A binder for this site on the CheY-like receiver domain from Cyclonatronum had to cover nonpolar side chains and exposed backbone while accommodating the acidic and basic residues scattered among them. A nanobody was modified against this surface of helices and loops, and each design was compared with the best so far, termed the working design. All structures and outcomes were computed predictions, not measurements from an assay.

Target sequence: MRFEVLVIDDDQITLMLHKTLVSRAGLHNDAKKFLNGKLALDHIIENDADDIAYLALLDINMPVMDGWGFMDGYLAANLKSKLYVVMITSSVDNPDRERAESYPMVIDYFTKPVVKEQVAKLSEHEAIKPLLSA

Starting nanobody, numbered sequentially and not by an antibody scheme: QVQLVESGGGLVQAGGSLRLSCAASGFTYPIHYAAWYRQAPGKEREWVAAITVDNGKTKYADSVKGRFTISRDNAKNTVYLQMNSLKPEDTAVYYCYVVSKTGYWGQGTQVTVSA

The first design combined tyrosine 33 to phenylalanine with serine 100 to arginine, and it was predicted to bind far more loosely than the starting nanobody. In CDR1, Tyr33 had rested against target Leu41, Ile45 and Met65 and hydrogen-bonded to Asp42, while Ser100 in CDR3 had only grazed target Val64 and Met65. No reliable complex emerged, so the lost hydroxyl could not be separated from the added bulk and charge.

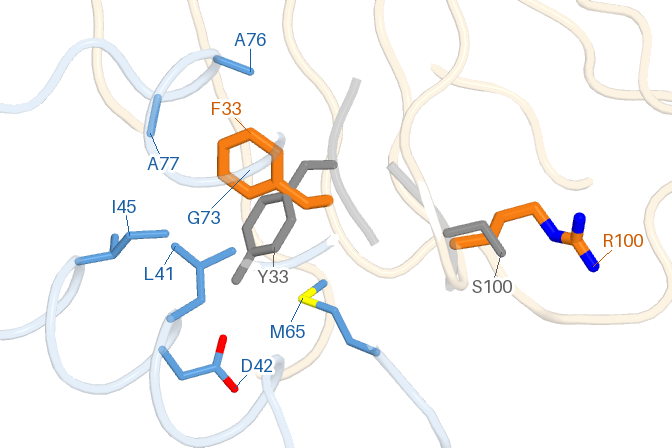
Tyrosine 33 to phenylalanine and serine 100 to arginine, with old side chains gray, new ones orange and target residues, including Leu41, Asp42 and Ile45, blue. Here and below, any dashes link polar atoms that lie close in one sampled model; the discussion ignores those that don't recur across predictions.

The lysine 101 to asparagine replacement looked, in the prediction, like a large step backward. Lys101 in CDR3 had lain against target Asp66, and their backbones had shared a hydrogen bond. Asparagine could in principle keep that bond, so the long, positive side chain may have mattered, although the variant could not be placed with confidence.

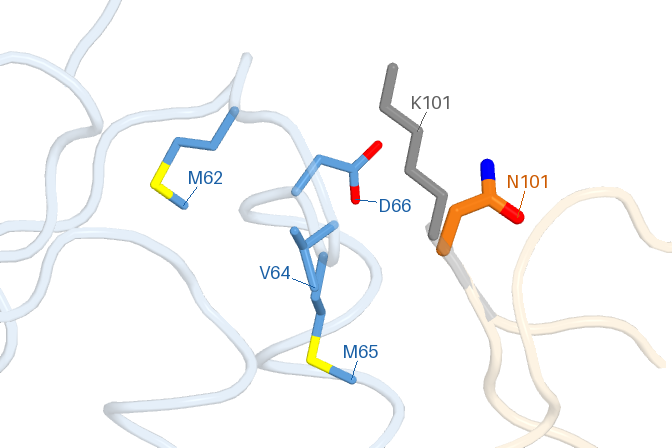
Lysine 101 to asparagine, with target Met62, Val64, Met65 and Asp66.

Computation for alanine 35 to proline gave much weaker binding. Ala35, at the end of CDR1, had only brushed target Ala76, and the variant had no dependable binding geometry. Proline removes a backbone amide hydrogen and restricts the chain, so it may have distorted the strand supporting the loop.

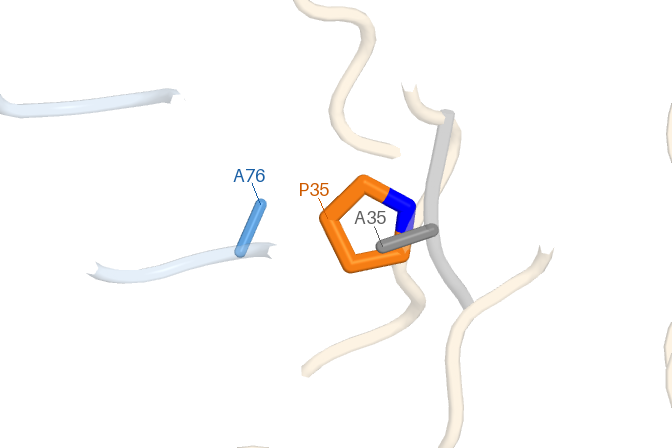
Alanine 35 to proline, with target Ala76.

The model suggested that tyrosine 33 to tryptophan left affinity far lower than before. No credible arrangement replaced the contacts of Tyr33 with target Leu41, Asp42, Ile45 and Met65. The indole was plausibly too large for the space beside this target helix.

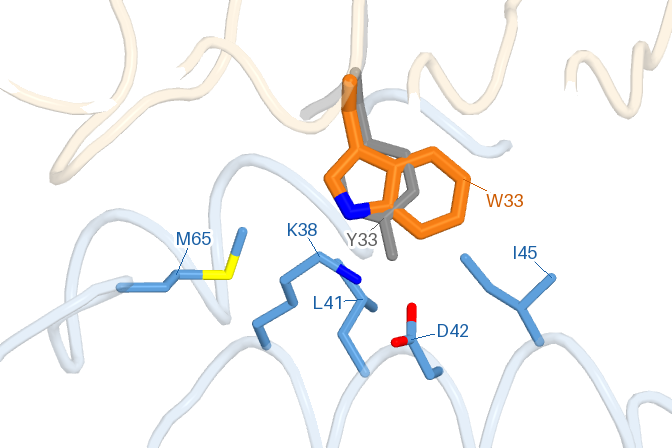
Tyrosine 33 to tryptophan, with target Lys38, Leu41, Asp42, Ile45 and Met65.

Tyrosine 33 to arginine was assessed with serine 100 to tyrosine, and predicted binding was far weaker than that of the working design, still the starting nanobody. A charge facing target Leu41 and Ile45 could have been costly, as could a ring in place of the small serine. Without a trustworthy complex, neither could be singled out.

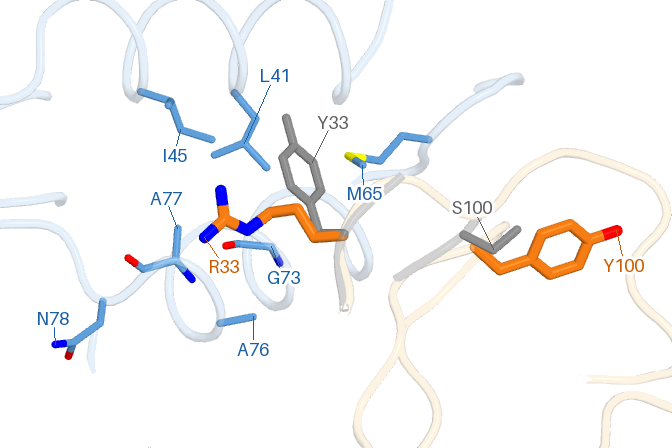
Tyrosine 33 to arginine and serine 100 to tyrosine, overlaid on the earlier pose, with target Leu41, Ile45 and Met65.

Histidine 32 to tyrosine and tyrosine 97 to proline were evaluated together, and the resulting nanobody was predicted to bind far more tightly. In CDR1, Tyr32 kept the histidine's packing against target Lys38 and Met65 but not its hydrogen bond to the Val64 backbone. In CDR3, Pro97 made no steady contact, whereas Tyr97 had engaged target Asp72 and Ala76. Binder Ala35 now met target Ala76, binder Lys101 shifted its packing from target Asp66 to Val64, and binder Thr102 hydrogen-bonded to Asp66. The salt bridge from binder Asp54 to target Lys38 was lost, as was the bond from binder Gly103 to target Asp72. These exchanges did not readily explain so large a gain, and both replacements entered the working design without separate credit.

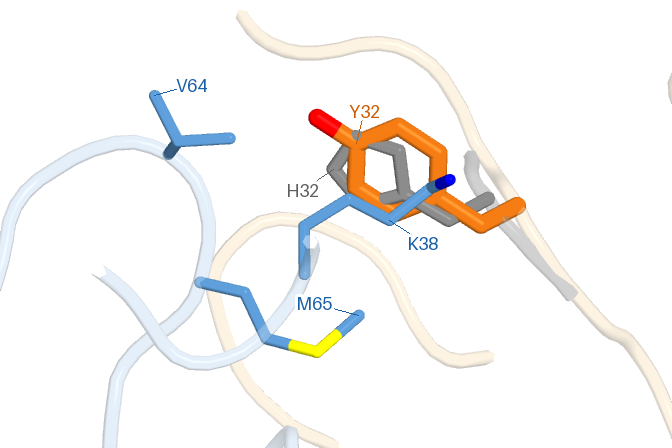
Histidine 32 to tyrosine, with target Lys38, Val64 and Met65.

Tyrosine 32 to aspartate appeared to be a severe setback for modelled binding. Although aspartate might have paired with target Lys38, no convincing complex formed. The position probably needed a ring to cover target Met65 and the hydrocarbon stem of Lys38.

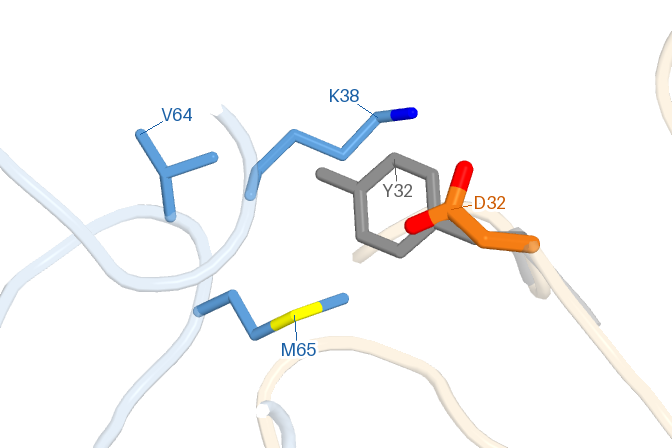
Tyrosine 32 to aspartate, with target Lys38, Val64 and Met65.

For serine 100 to arginine alone, the computed result was much weaker binding. Ser100 had made only marginal contact with target Val64 and Met65, and the variant's position on the target was uncertain. A residue with few contacts may still have little room to grow, a reading consistent with both earlier designs that enlarged it.

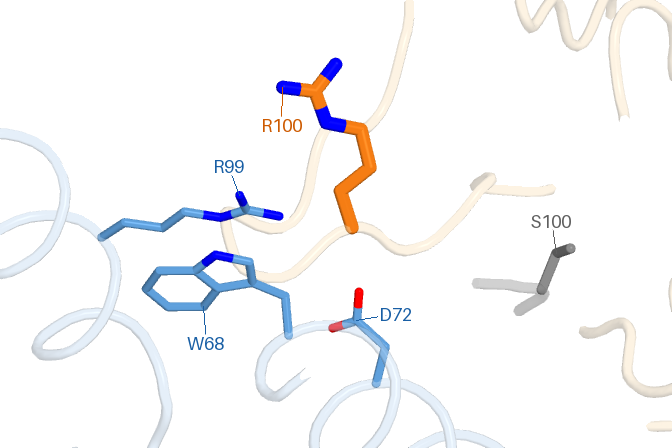
Serine 100 to arginine, overlaid on the earlier pose, with target Trp68, Asp72 and Arg99.

According to the model, tyrosine 32 to phenylalanine lowered affinity. Phe32 lay against target Lys38, Val64 and Met65, binder Tyr29 gained a hydrogen bond to the Val64 backbone, and binder Asp54 and Gly103 recovered their links to target Lys38 and Asp72. The tyrosine hydroxyl therefore seemed useful, but the contacts did not show why.

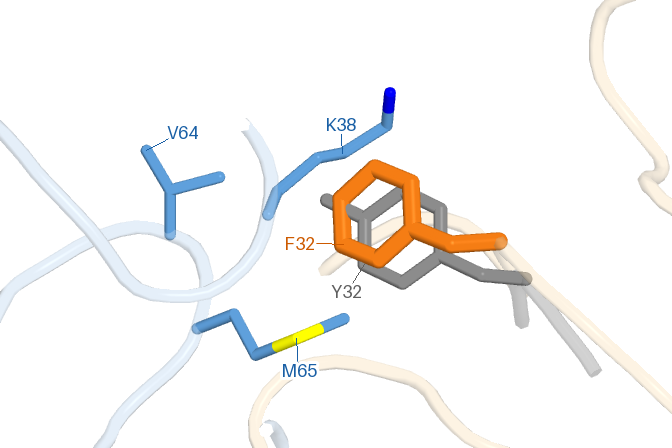
Tyrosine 32 to phenylalanine, with target Lys38, Val64 and Met65.

The variant pairing tyrosine 33 to phenylalanine with alanine 35 to isoleucine had far weaker predicted binding than the working design. Phe33 kept contact with target Leu41 but exchanged Ile45 for Gly73 and Ala76, while Ile35 touched Ala76 as alanine had. Two bulky groups converging on one target alanine may have crowded the helix, although neither replacement was tested alone.

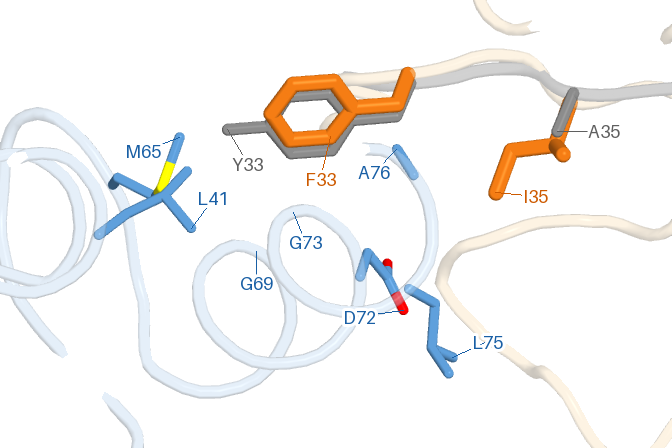
Tyrosine 33 to phenylalanine and alanine 35 to isoleucine, with the old binder overlaid on the new pose near target Leu41, Gly73 and Ala76.

When tyrosine 32 to histidine was evaluated with lysine 101 to tyrosine, the expected result was a far looser binder. Tyr32 had covered target Lys38 and Met65, and Lys101 had contacted target Val64 and the Asp66 backbone. The design undid part of an earlier favorable pair and removed a positive charge near an aspartate. Either could have contributed, and the new contacts could not be established.

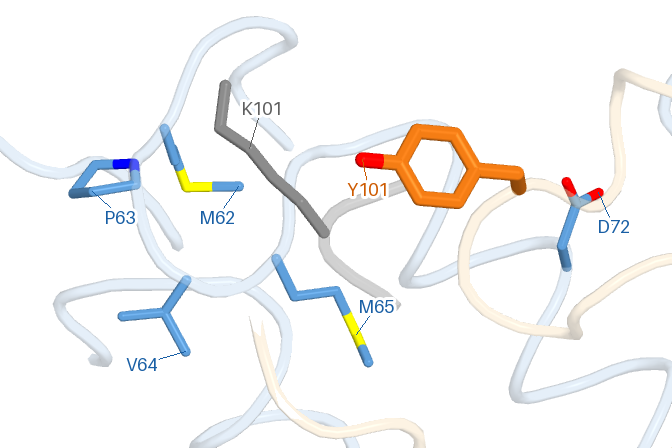
Lysine 101 to tyrosine, overlaid on the earlier pose, with target Met62, Pro63, Val64 and Met65.

Lysine 59 to asparagine with glycine 103 to asparagine looked like a major loss in predicted binding. Lys59 in CDR2 had hydrogen-bonded to the backbone of target Ala77 and Asn78, and Gly103 in CDR3 had skirted target Gly69, Asp72 and Arg99. Asparagine may have been too short at the first position or too bulky at the second, but the complex was too uncertain to tell.

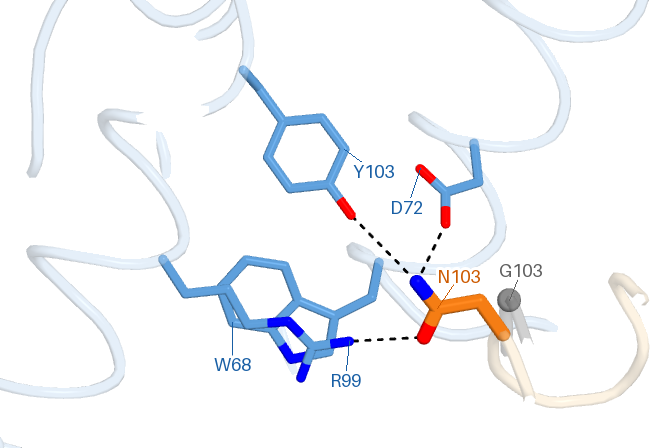
Glycine 103 to asparagine in the binder, with target Trp68, Asp72, Arg99 and Tyr103.

Weaker binding was computed for threonine 102 to isoleucine. The hydrogen bond from this CDR3 residue to target Asp66 gave way to glancing contacts with Asp66, Trp68, Gly69 and Asp72, and binder Val99 lost its packing against Asp72. Binder Asp54 regained its salt bridge to target Lys38 but also approached the like-charged Asp42. The result suggested that target Asp66 preferred a polar partner.

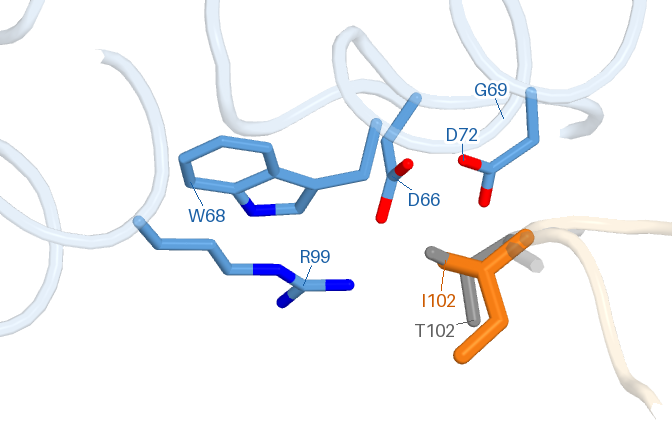
Threonine 102 to isoleucine, with target Asp66, Trp68, Gly69 and Asp72.

The model indicated that valine 99 to glutamate with lysine 101 to valine left affinity far lower. Binder Val99 had fitted against target Gly69, Asp72 and Gly73, where a glutamate would probably be buried beside another acid. Valine at 101 also removed the positive charge near target Asp66. No reliable structure was available to distinguish these effects.

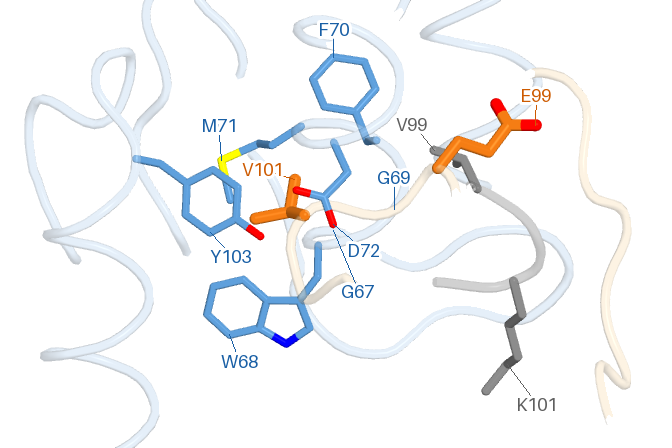
Valine 99 to glutamate and lysine 101 to valine, overlaid on the earlier pose, with target Trp68, Gly69 and Asp72.

Tyrosine 33 to isoleucine was assessed next, and its predicted binding was stronger than that of the working design. Tyr33 had by then been packing against target Leu41 and Ile45 without its original hydrogen bond to Asp42. Ile33 instead settled against target Gly73, and the salt bridge from binder Asp54 to target Lys38 returned. A compact, branched side chain may have better suited the helix surface left open by glycine. The replacement was carried forward.

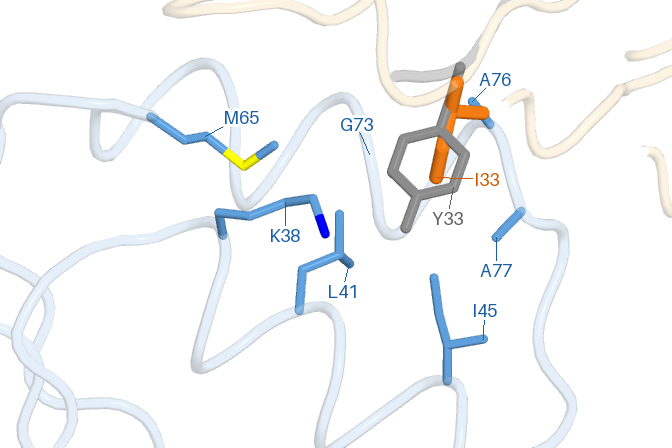
Tyrosine 33 to isoleucine, with target Lys38, Leu41, Ile45 and Gly73.

Alanine 50 to isoleucine appeared to set modelled binding back sharply. Ala50 in CDR2 had scarcely reached target Ala76, whereas Ile50 pressed against Ala76 and Ala77. Binder Tyr32 gained packing and a hydrogen bond at target Val64, but binder Ala35 lost its contact with Ala76. The larger side chain may have propped the nanobody away from this end of the helix.

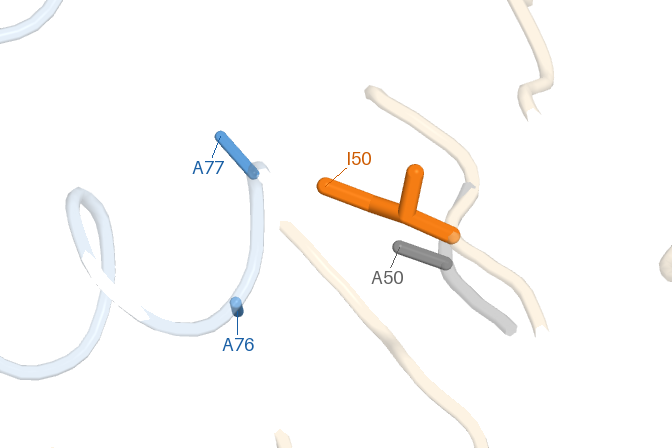
Alanine 50 to isoleucine, with target Ala76 and Ala77.

Computation for threonine 102 to arginine gave tighter binding. Arg102 replaced the hydrogen bond to target Asp66 with a salt bridge and lay against both Asp66 and Trp68, which apparently outweighed its proximity to the positive target Arg99. Binder Tyr32, Ile33 and Lys101 gained packing against target Val64, Leu41 and Asp66, respectively, while binder Val99 lost contact with target Met65. Arg102 joined the working design.

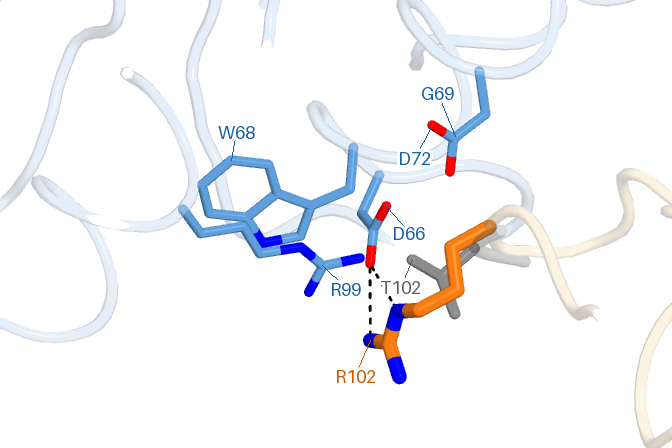
Threonine 102 to arginine, with target Asp66, Trp68 and Arg99.

The model suggested that tyrosine 32 to arginine with lysine 101 to asparagine left affinity far lower than before. Arg32 sat against the like-charged target Lys38 and no longer covered Val64 or Met65. Asn101 kept the backbone hydrogen bond to target Asp66 but lost the packing. The nanobody shifted, and its Ile33, Asp54 and Val99 parted from target Leu41, Lys38 and Gly69, respectively. Charge repulsion may have contributed, although Asn101 alone had already been damaging in the starting nanobody.

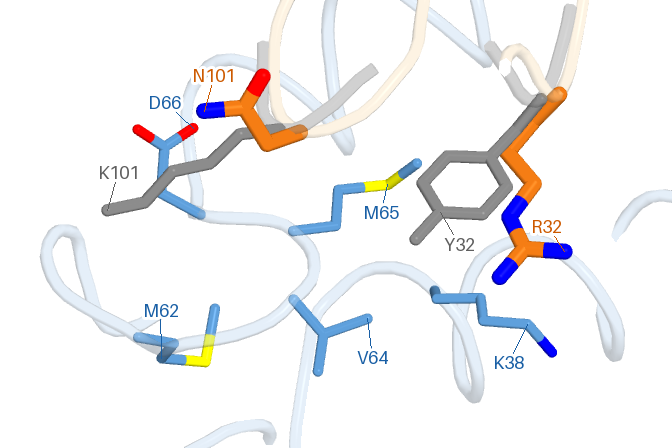
Tyrosine 32 to arginine and lysine 101 to asparagine, with target Lys38, Val64, Met65 and Asp66.

The best design overall carried histidine 32 to tyrosine, tyrosine 33 to isoleucine, tyrosine 97 to proline and threonine 102 to arginine. Its interface was modelled with confidence, and it was predicted to bind far more tightly than the starting nanobody.

Final sequence: QVQLVESGGGLVQAGGSLRLSCAASGFTYPIYIAAWYRQAPGKEREWVAAITVDNGKTKYADSVKGRFTISRDNAKNTVYLQMNSLKPEDTAVYYCPVVSKRGYWGQGTQVTVSA

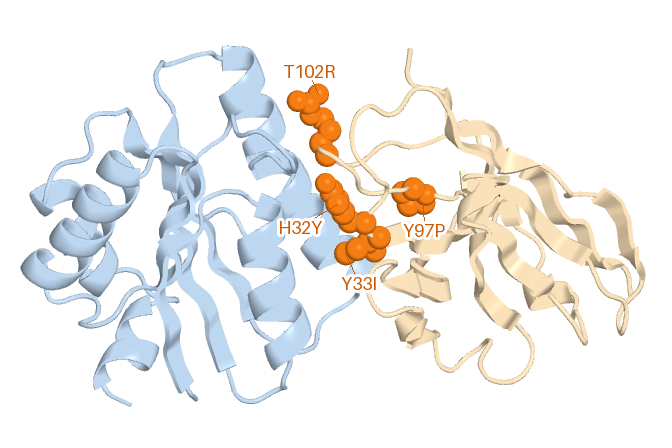
The final complex, with the target pale blue, the binder pale orange and side chains that differ from the start as orange spheres.

Taken together, the predictions favored compact nonpolar residues against the target helices: binder Ile33 against Leu41 and Gly73, binder Val99 against Gly69, Asp72 and Gly73, and alanines at binder positions 35 and 50 near Ala76. At binder position 32 they favored an aromatic ring over target Lys38, Val64 and Met65, preferably tyrosine, which had arrived together with Pro97. Near target Asp66 they favored long, positive side chains, namely binder Lys101 and Arg102, the latter also reaching target Trp68. Binder Tyr29, Trp47 and Lys59 supplied hydrogen bonds to the target backbone, although their individual contributions were not tested.

The predictions disfavored tryptophan at binder position 33, proline at 35, added bulk at 50 or 100, aspartate at 32, asparagine at 101 and isoleucine at 102. Arginine at 32 or 33, glutamate at 99 and asparagine at 59 or 103 also fared poorly, but were seen only in combinations. Additional contacts, including the salt bridge from binder Asp54 to target Lys38, appeared in better and worse designs alike, so matching side-chain size and charge to each part of the surface seemed the better guide to predicted binding.